User: Which surface of the target does this nanobody cover? The target is a DUF5666 domain-containing protein from an Acidobacteriota bacterium.

Target sequence: MKLRWIVFLLAVLATLPAFAHGDKKHVIGTIEKISPESVTVKTEDGKSVDVKLAATTAYVTKDRKPAKFSDVAVGQRVVIHATSKGADLIADEVQYAPAGAGAKSGG

Starting nanobody: QVQLVESGGGLVQAGGSLRLSCAASGFTSSDYRTYWYRQAPGKEREWVAAISSDGSDTEYADSVKGRFTISRDNAKNTVYLQMNSLKPEDTAVYYCYVARGDDYWGQGTQVTVSA

Backbone model:
């Protein structure tokens, strides 16, 4: 019982997305889901990572042209610069590639 | 009430240096990611650099990497752009930018680099 609990905790830690040292992280992949409160990104290693959106979140294109939440859609490639806060990732910046925008129709 | 004010622009010879400042007032800029953009005559505004709210994460356009350094002093509500090894192609009006519900831009500061 106790050993299985310890192994489970270690396995959970081992499955977390890649961390930068400190509280800053980059989440890179393709948007699977998006709402005003969060975005789900499928990363290159096949994991789905949830990132919370905040009033402080900035939106830019891949070329860093200013954008808005309404320009971001399912199916786009993204780089999210996030801050780790407890168990949550909070987006500082969502950078998306407009070239994939037409594939988003599932929104 | 919300304001961004750029300063530190001027005329400089190629190879020279300038330090730009972006002073924020009417809000706590340490809650926000801050960007530098520039616009040369007849061209679209282009991104130059970005810095995270706490200053720990910085990014640069390829054309300025190794020459420009973005930094911030959150106690002064100010973001800086140190520009070294300036080239004539760096000639532009430089703007700071923060997205806070509405987009906030400074009025810009002119940088002119002579050959």
């Amino acid at each position: 019982m106790k050993l299985r609990w310890i192994v489970f905790l270690l396995a959970v830690l081992a499955t977390l997305p890649a961390f930068a040292h400190g509280d800053k992280k980059h989440v890179i992949g393709t948007i699977e889901k998006i709402s005003p409160e969060s975005v789900t990104v499928k990363t290159e290693d096949g994991k789905s990572v949830d990132v919370k959106l905040a009033a402080t979140t900035a939106y830019v294109t891949k070329d860093r042209k200013p954008a808005k939440f309404s320009d971001v859609a399912v199916g786009q490639r993204v780089v999210i610069h996030a801050t780790s806060k407890g168990a949550d990732l909070i987006a500082d910046e969502v950078q998306y590639a407009p070239a994939g925008a037409g594939a988003k129709s599932g929104g | 009430q919300v304001q961004l004010v750029e300063s530190g622009g001027g005329l400089v010879q190629a190879g020279g240096s300038l330090r730009l400042s972006c002073a924020a007032s009417g809000f706590t800029s340490s809650d926000y990611r801050t960007y530098w953009y520039r616009q040369a005559p007849g061209k679209e505004r282009e991104w130059v650099a970005a810095i995270s709210s706490d200053g720990s994460d910085t990014e640069y356009a390829d054309s300025v990497k190794g020459r420009f350094t973005i930094s911030r002093d959150n106690a002064k509500n100010t973001v800086y752009l140190q520009m070294n090894s300036l080239k004539p192609e760096d000639t532009a009006v430089y703007y700071c930018y923060v997205a806070r519900g509405d987009d906030y831009w400074g009025q810009g500061t002119q940088v002119t680099v002579s050959a």

Expert: It covers strands bearing the target's Lys24, His81, Ala58, Val60 and Glu93, plus loops bearing Thr56, Arg64, Lys65 and Pro66. The binder's CDRs meet mainly the strands, while its framework lies against the Arg64 loop. Every structure and outcome here is inferred by computation, not measured. Numbering is sequential along each chain, with no antibody scheme.

User: How does the first step, D57E in the binder's CDR2, fare?

Expert: It scores above the start and becomes the incumbent, the design that further substitutions build on and are compared with. Asp57 hydrogen-bonds to the target's His81, and Glu57 bonds to His26 as well. The extra methylene probably gives the same charge a more useful reach.

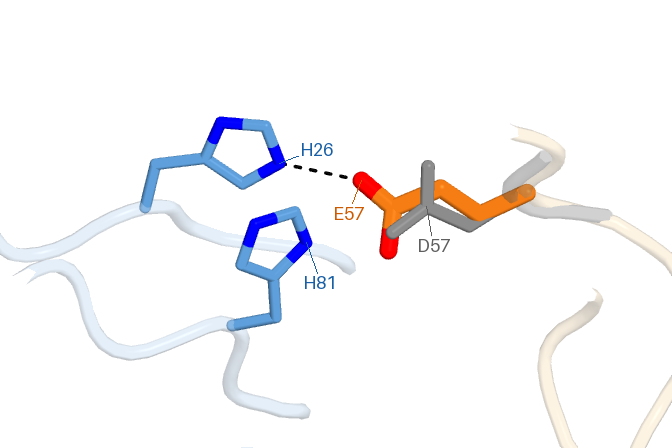
D57E beside His26 and His81, with the old side chain gray, the new one orange and the target's residues blue. These views use one predicted model apiece and draw its polar contacts as dashes; the text follows the consensus of the predictions, so the two can differ.

User: What about R33P in CDR1?

Expert: That scores far below the incumbent. Arg33 lies against the target's Glu93 and forms a salt bridge with it, whereas the proline variant cannot be placed reliably. Proline removes the charge and restricts the backbone, and either could contribute.

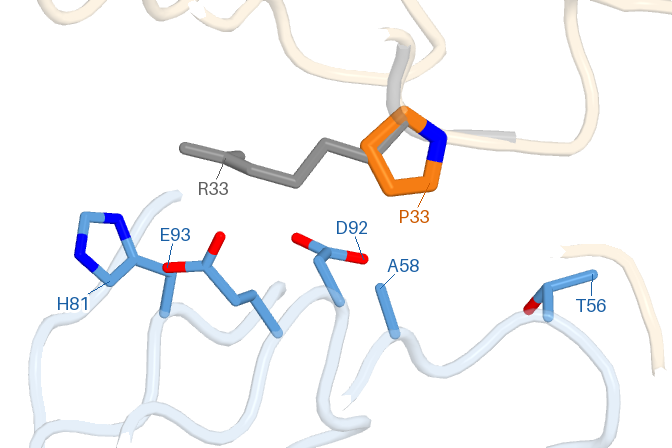
R33P overlaid on the earlier pose, near the target's Thr56, Ala58, His81, Asp92 and Glu93.

User: And S56N in CDR2?

Expert: It scores about level with the incumbent, so Ser56 stays. Serine only grazes the target's Lys24, and asparagine finds no lasting partner, which suggests that neither side chain contributes much.

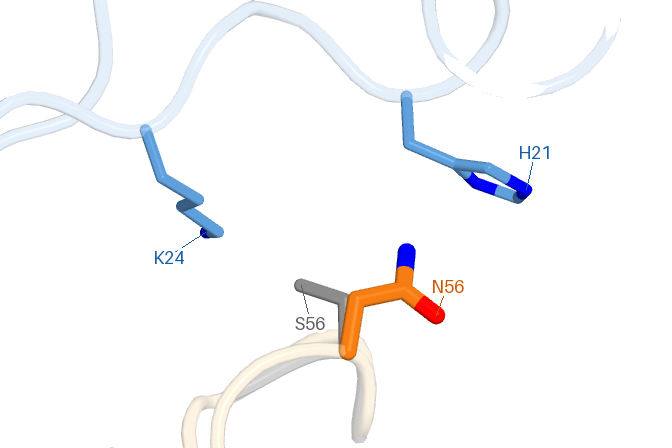
S56N with the target's His21 and Lys24.

User: What does E57L do?

Expert: The variant scores far below the incumbent. Glutamate's hydrogen bonds to the target's His26 and His81 give way to a faint touch on His81. Leucine's side chain cannot hydrogen-bond, so it seems poorly suited to this polar patch.

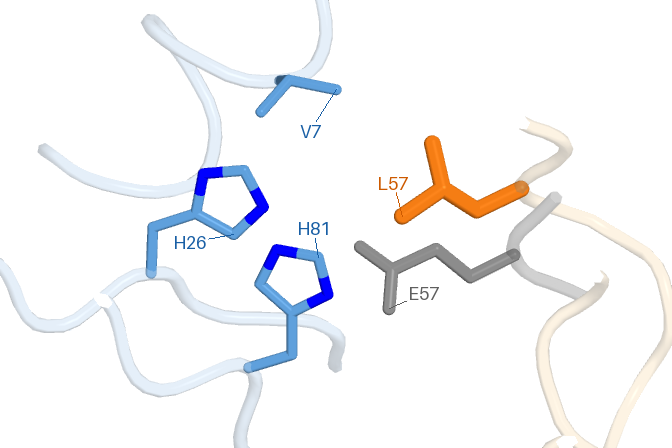
E57L with the target's Val7, His26 and His81.

User: How does E59Y, also in CDR2, compare?

Expert: It scores far below. Glu59 forms a salt bridge with the target's Arg64 and rests against His81, though it also sits near the like-charged Glu93. With tyrosine, no dependable arrangement emerges, perhaps because of the lost charge or the added bulk.

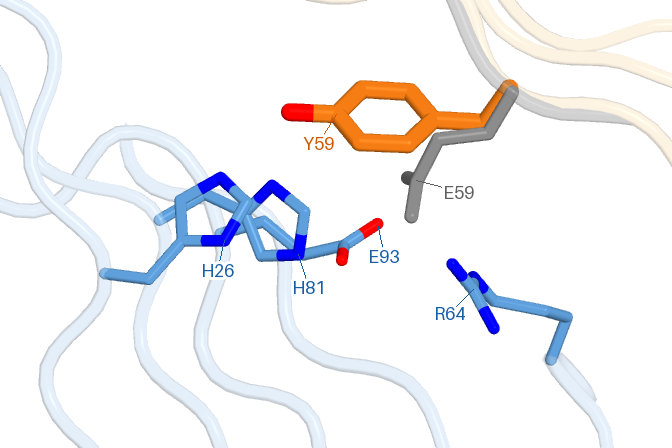
E59Y superimposed on the earlier pose, among the target's His26, Arg64, His81 and Glu93.

User: What happens with D54N in the same loop?

Expert: This step scores below the incumbent. Asp54 makes a salt bridge with the target's Lys24, which Asn54 hardly reaches. The two side chains are similar in size, so the missing charge is the likely cost.

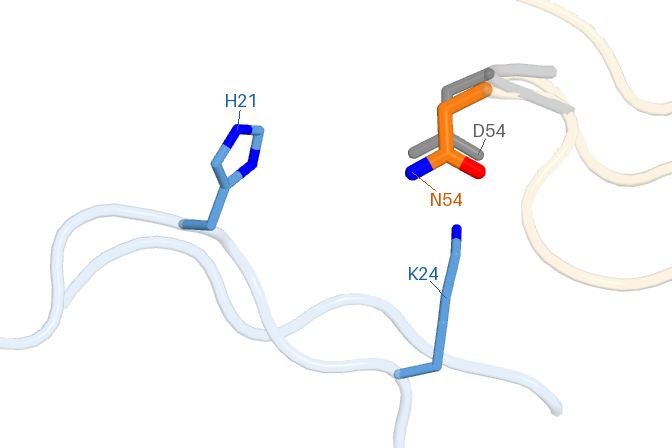
D54N near the target's His21 and Lys24.

User: And E59Q?

Expert: Glutamine scores far below the incumbent, and the modelled complex is uncertain. It keeps roughly glutamate's shape and should ease any repulsion from the target's Glu93, but it cannot form the salt bridge to Arg64. That points to charge, more than size, as the need here.

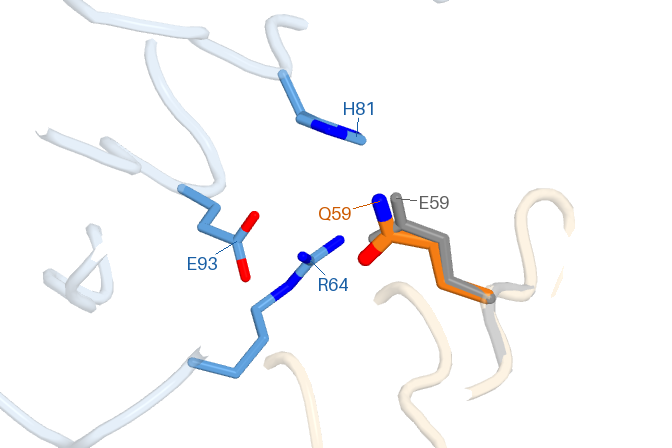
E59Q set on the earlier pose, with the target's Arg64, His81 and Glu93.

User: What comes of Y32N in CDR1?

Expert: It scores above the incumbent and is carried forward with D57E. Both tyrosine and asparagine sit against the target's Thr56. What is new is a backbone-to-backbone hydrogen bond between the binder's Gly101 and the target's Ala55. The smaller side chain may let CDR3 settle closer.

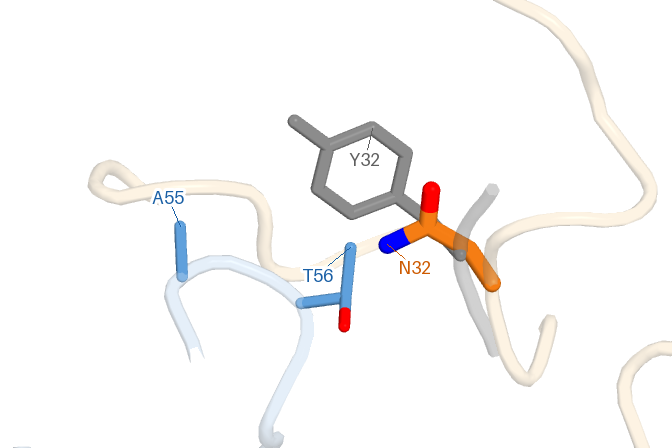
Y32N beside the target's Ala55 and Thr56.

User: How about E59L?

Expert: It scores far below the new incumbent. Leucine cannot replace the salt bridge to the target's Arg64, and the binder has no convincing placement. Aromatic, amide and aliphatic replacements all fare alike, consistent with a need for the negative charge.

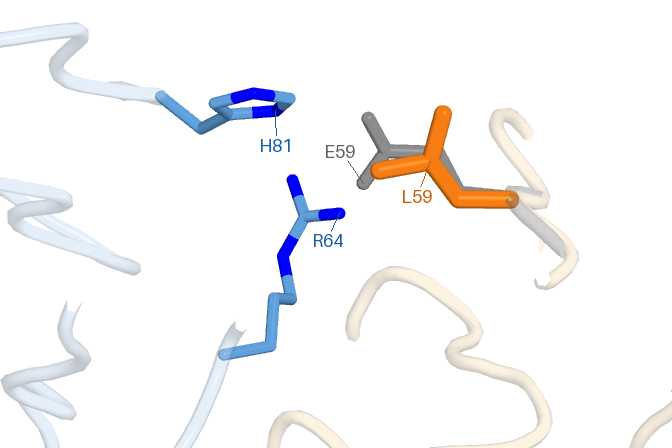
E59L overlaid on the earlier pose, by the target's Arg64 and His81.

User: What does Y35R do in CDR1?

Expert: Arginine there scores far below the incumbent. Tyr35 presses against the target's Ala58, Val60 and Glu93 and hydrogen-bonds to Glu93, while the variant's position is unresolved. Arginine could in principle pair with that glutamate, but a flexible, charged chain probably covers the small hydrophobic patch less well than a ring.

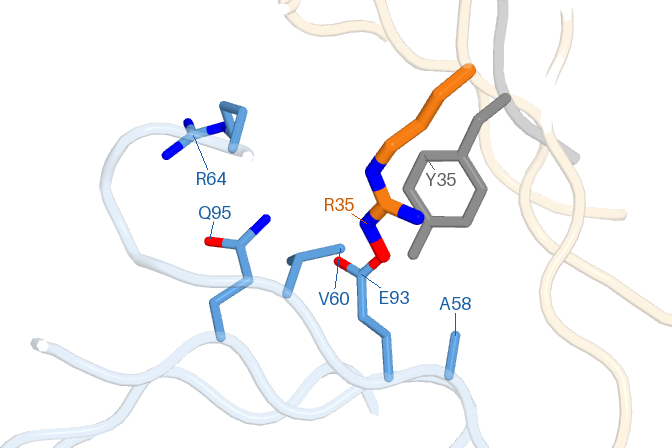
Y35R among the target's Ala58, Val60, Arg64, Glu93 and Gln95.

User: And R100W in CDR3?

Expert: The result is a score far below the incumbent's. Arg100 just brushes the target's Ala55 and Thr56, while tryptophan settles against Thr56. These contacts do not explain the drop.

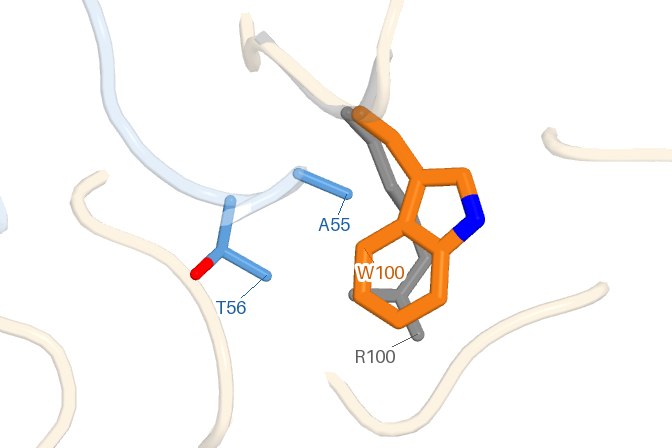
R100W with the target's Ala55 and Thr56.

User: What about G101F, next door?

Expert: It scores far below too. The backbone hydrogen bond to the target's Ala55 disappears, and Phe101 makes no consistent contact. Elsewhere, the binder's Tyr35 stops packing against the target's Glu93, and the binder's Arg33 is no longer near the target's like-charged Arg64. Glycine may permit a close approach or backbone shape that phenylalanine disrupts, shifting the wider interface.

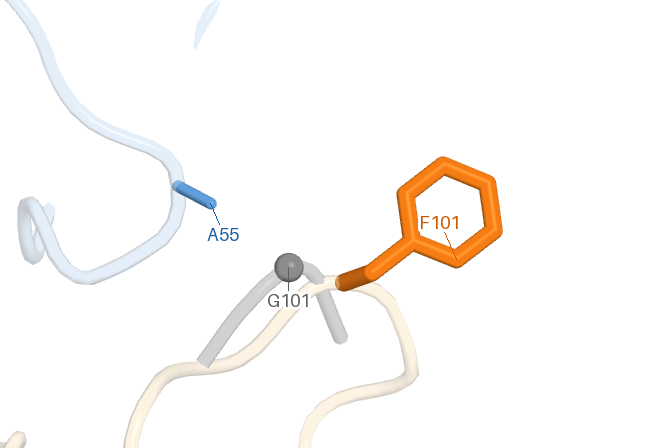
G101F next to the target's Ala55.

User: How does S53N in CDR2 turn out?

Expert: This substitution scores above the incumbent and joins D57E and Y32N. Ser53 scarcely meets the target's Lys24, whereas Asn53 hydrogen-bonds to it. The longer polar side chain appears to close the gap.

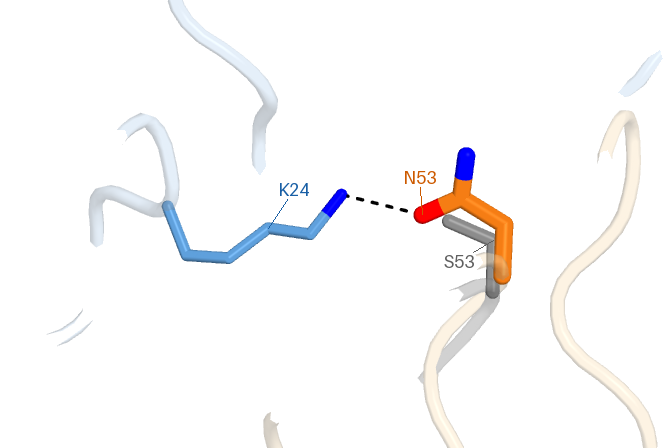
S53N beside the target's Lys24.

User: What is the effect of E57Y?

Expert: Tyrosine scores below the incumbent. At this stage Glu57 lies along the target's Lys24 and hydrogen-bonds to His26. Tyr57 keeps a bond to His26 and packs against both His26 and His81, but gives up Lys24. Ring packing apparently does not make up for losing an acid near that lysine.

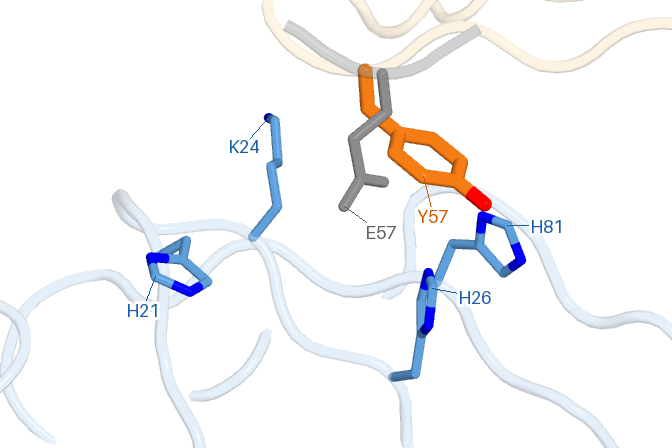
E57Y among the target's His21, Lys24, His26 and His81.

User: And Y35F?

Expert: It scores far below the incumbent, with no trustworthy fit to the target. Phenylalanine keeps the ring and lacks only the hydroxyl, which suggests that Tyr35's hydrogen bond to the target's Glu93 matters greatly.

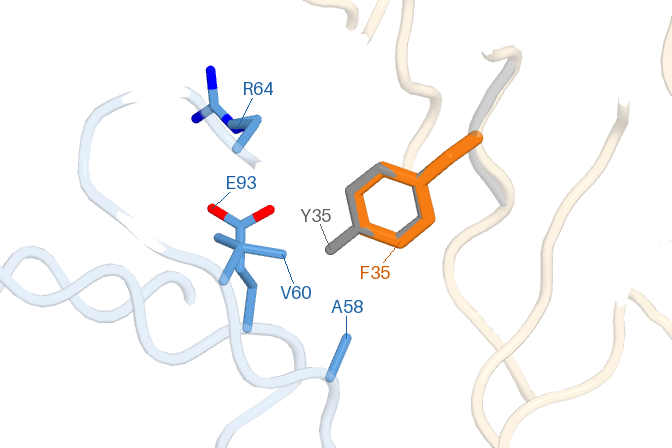
Y35F placed on the earlier pose, with the target's Ala58, Val60, Arg64 and Glu93.

User: What about Y35N?

Expert: Asparagine also scores far below. It makes only glancing contact with the target's Glu93, losing the hydrogen bond and the packing against Ala58 and Val60. Taken with arginine and phenylalanine, this implies that the site needs both the ring and the hydroxyl at its tip.

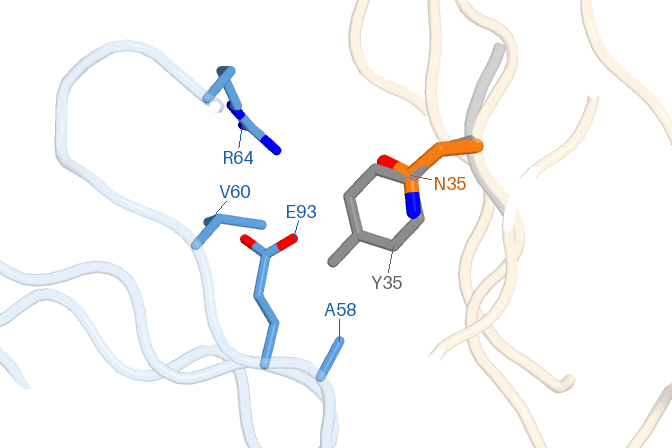
Y35N near the target's Ala58, Val60, Arg64 and Glu93.

User: Which design is best overall?

Expert: The one carrying Y32N+S53N+D57E, which scores far above the start and has a confidently predicted interface.

Final nanobody: QVQLVESGGGLVQAGGSLRLSCAASGFTSSDNRTYWYRQAPGKEREWVAAISNDGSETEYADSVKGRFTISRDNAKNTVYLQMNSLKPEDTAVYYCYVARGDDYWGQGTQVTVSA

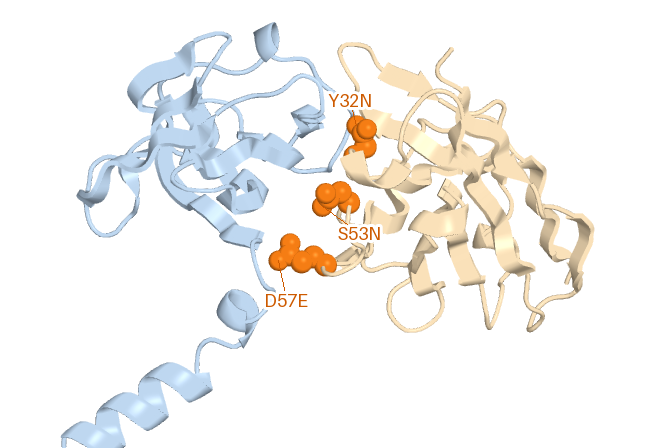
The whole final complex, with the target pale blue, the binder pale orange and the side chains that differ from the start as orange spheres.

User: What does this target want from a binder?

Expert: The predictions favor a binder with Tyr35 covering the target's Ala58 and Val60 and bonding to Glu93, Arg33 pairing with that same glutamate, and Glu59 pairing with the target's Arg64. Toward the target's Lys24 and His26, they favor polar side chains with enough reach, namely Asn53 and Glu57. Aspartate is preferred to asparagine at binder position 54, though its salt bridge is absent from the final model. Near the target's Ala55 and Thr56, they favor the compact Asn32 and Gly101.

The binder's Tyr37, Glu44, Trp47, Tyr97, Asp103 and Trp105 meet the target's loop from Arg64 to Lys68, but no step tests them. Binder position 56 tolerates asparagine without benefit.

For predicted binding, the changes to avoid are removing the acids at binder positions 54, 57 and 59, placing proline at 33, stripping Tyr35 of its ring or hydroxyl, and putting bulky aromatics at 100 or 101.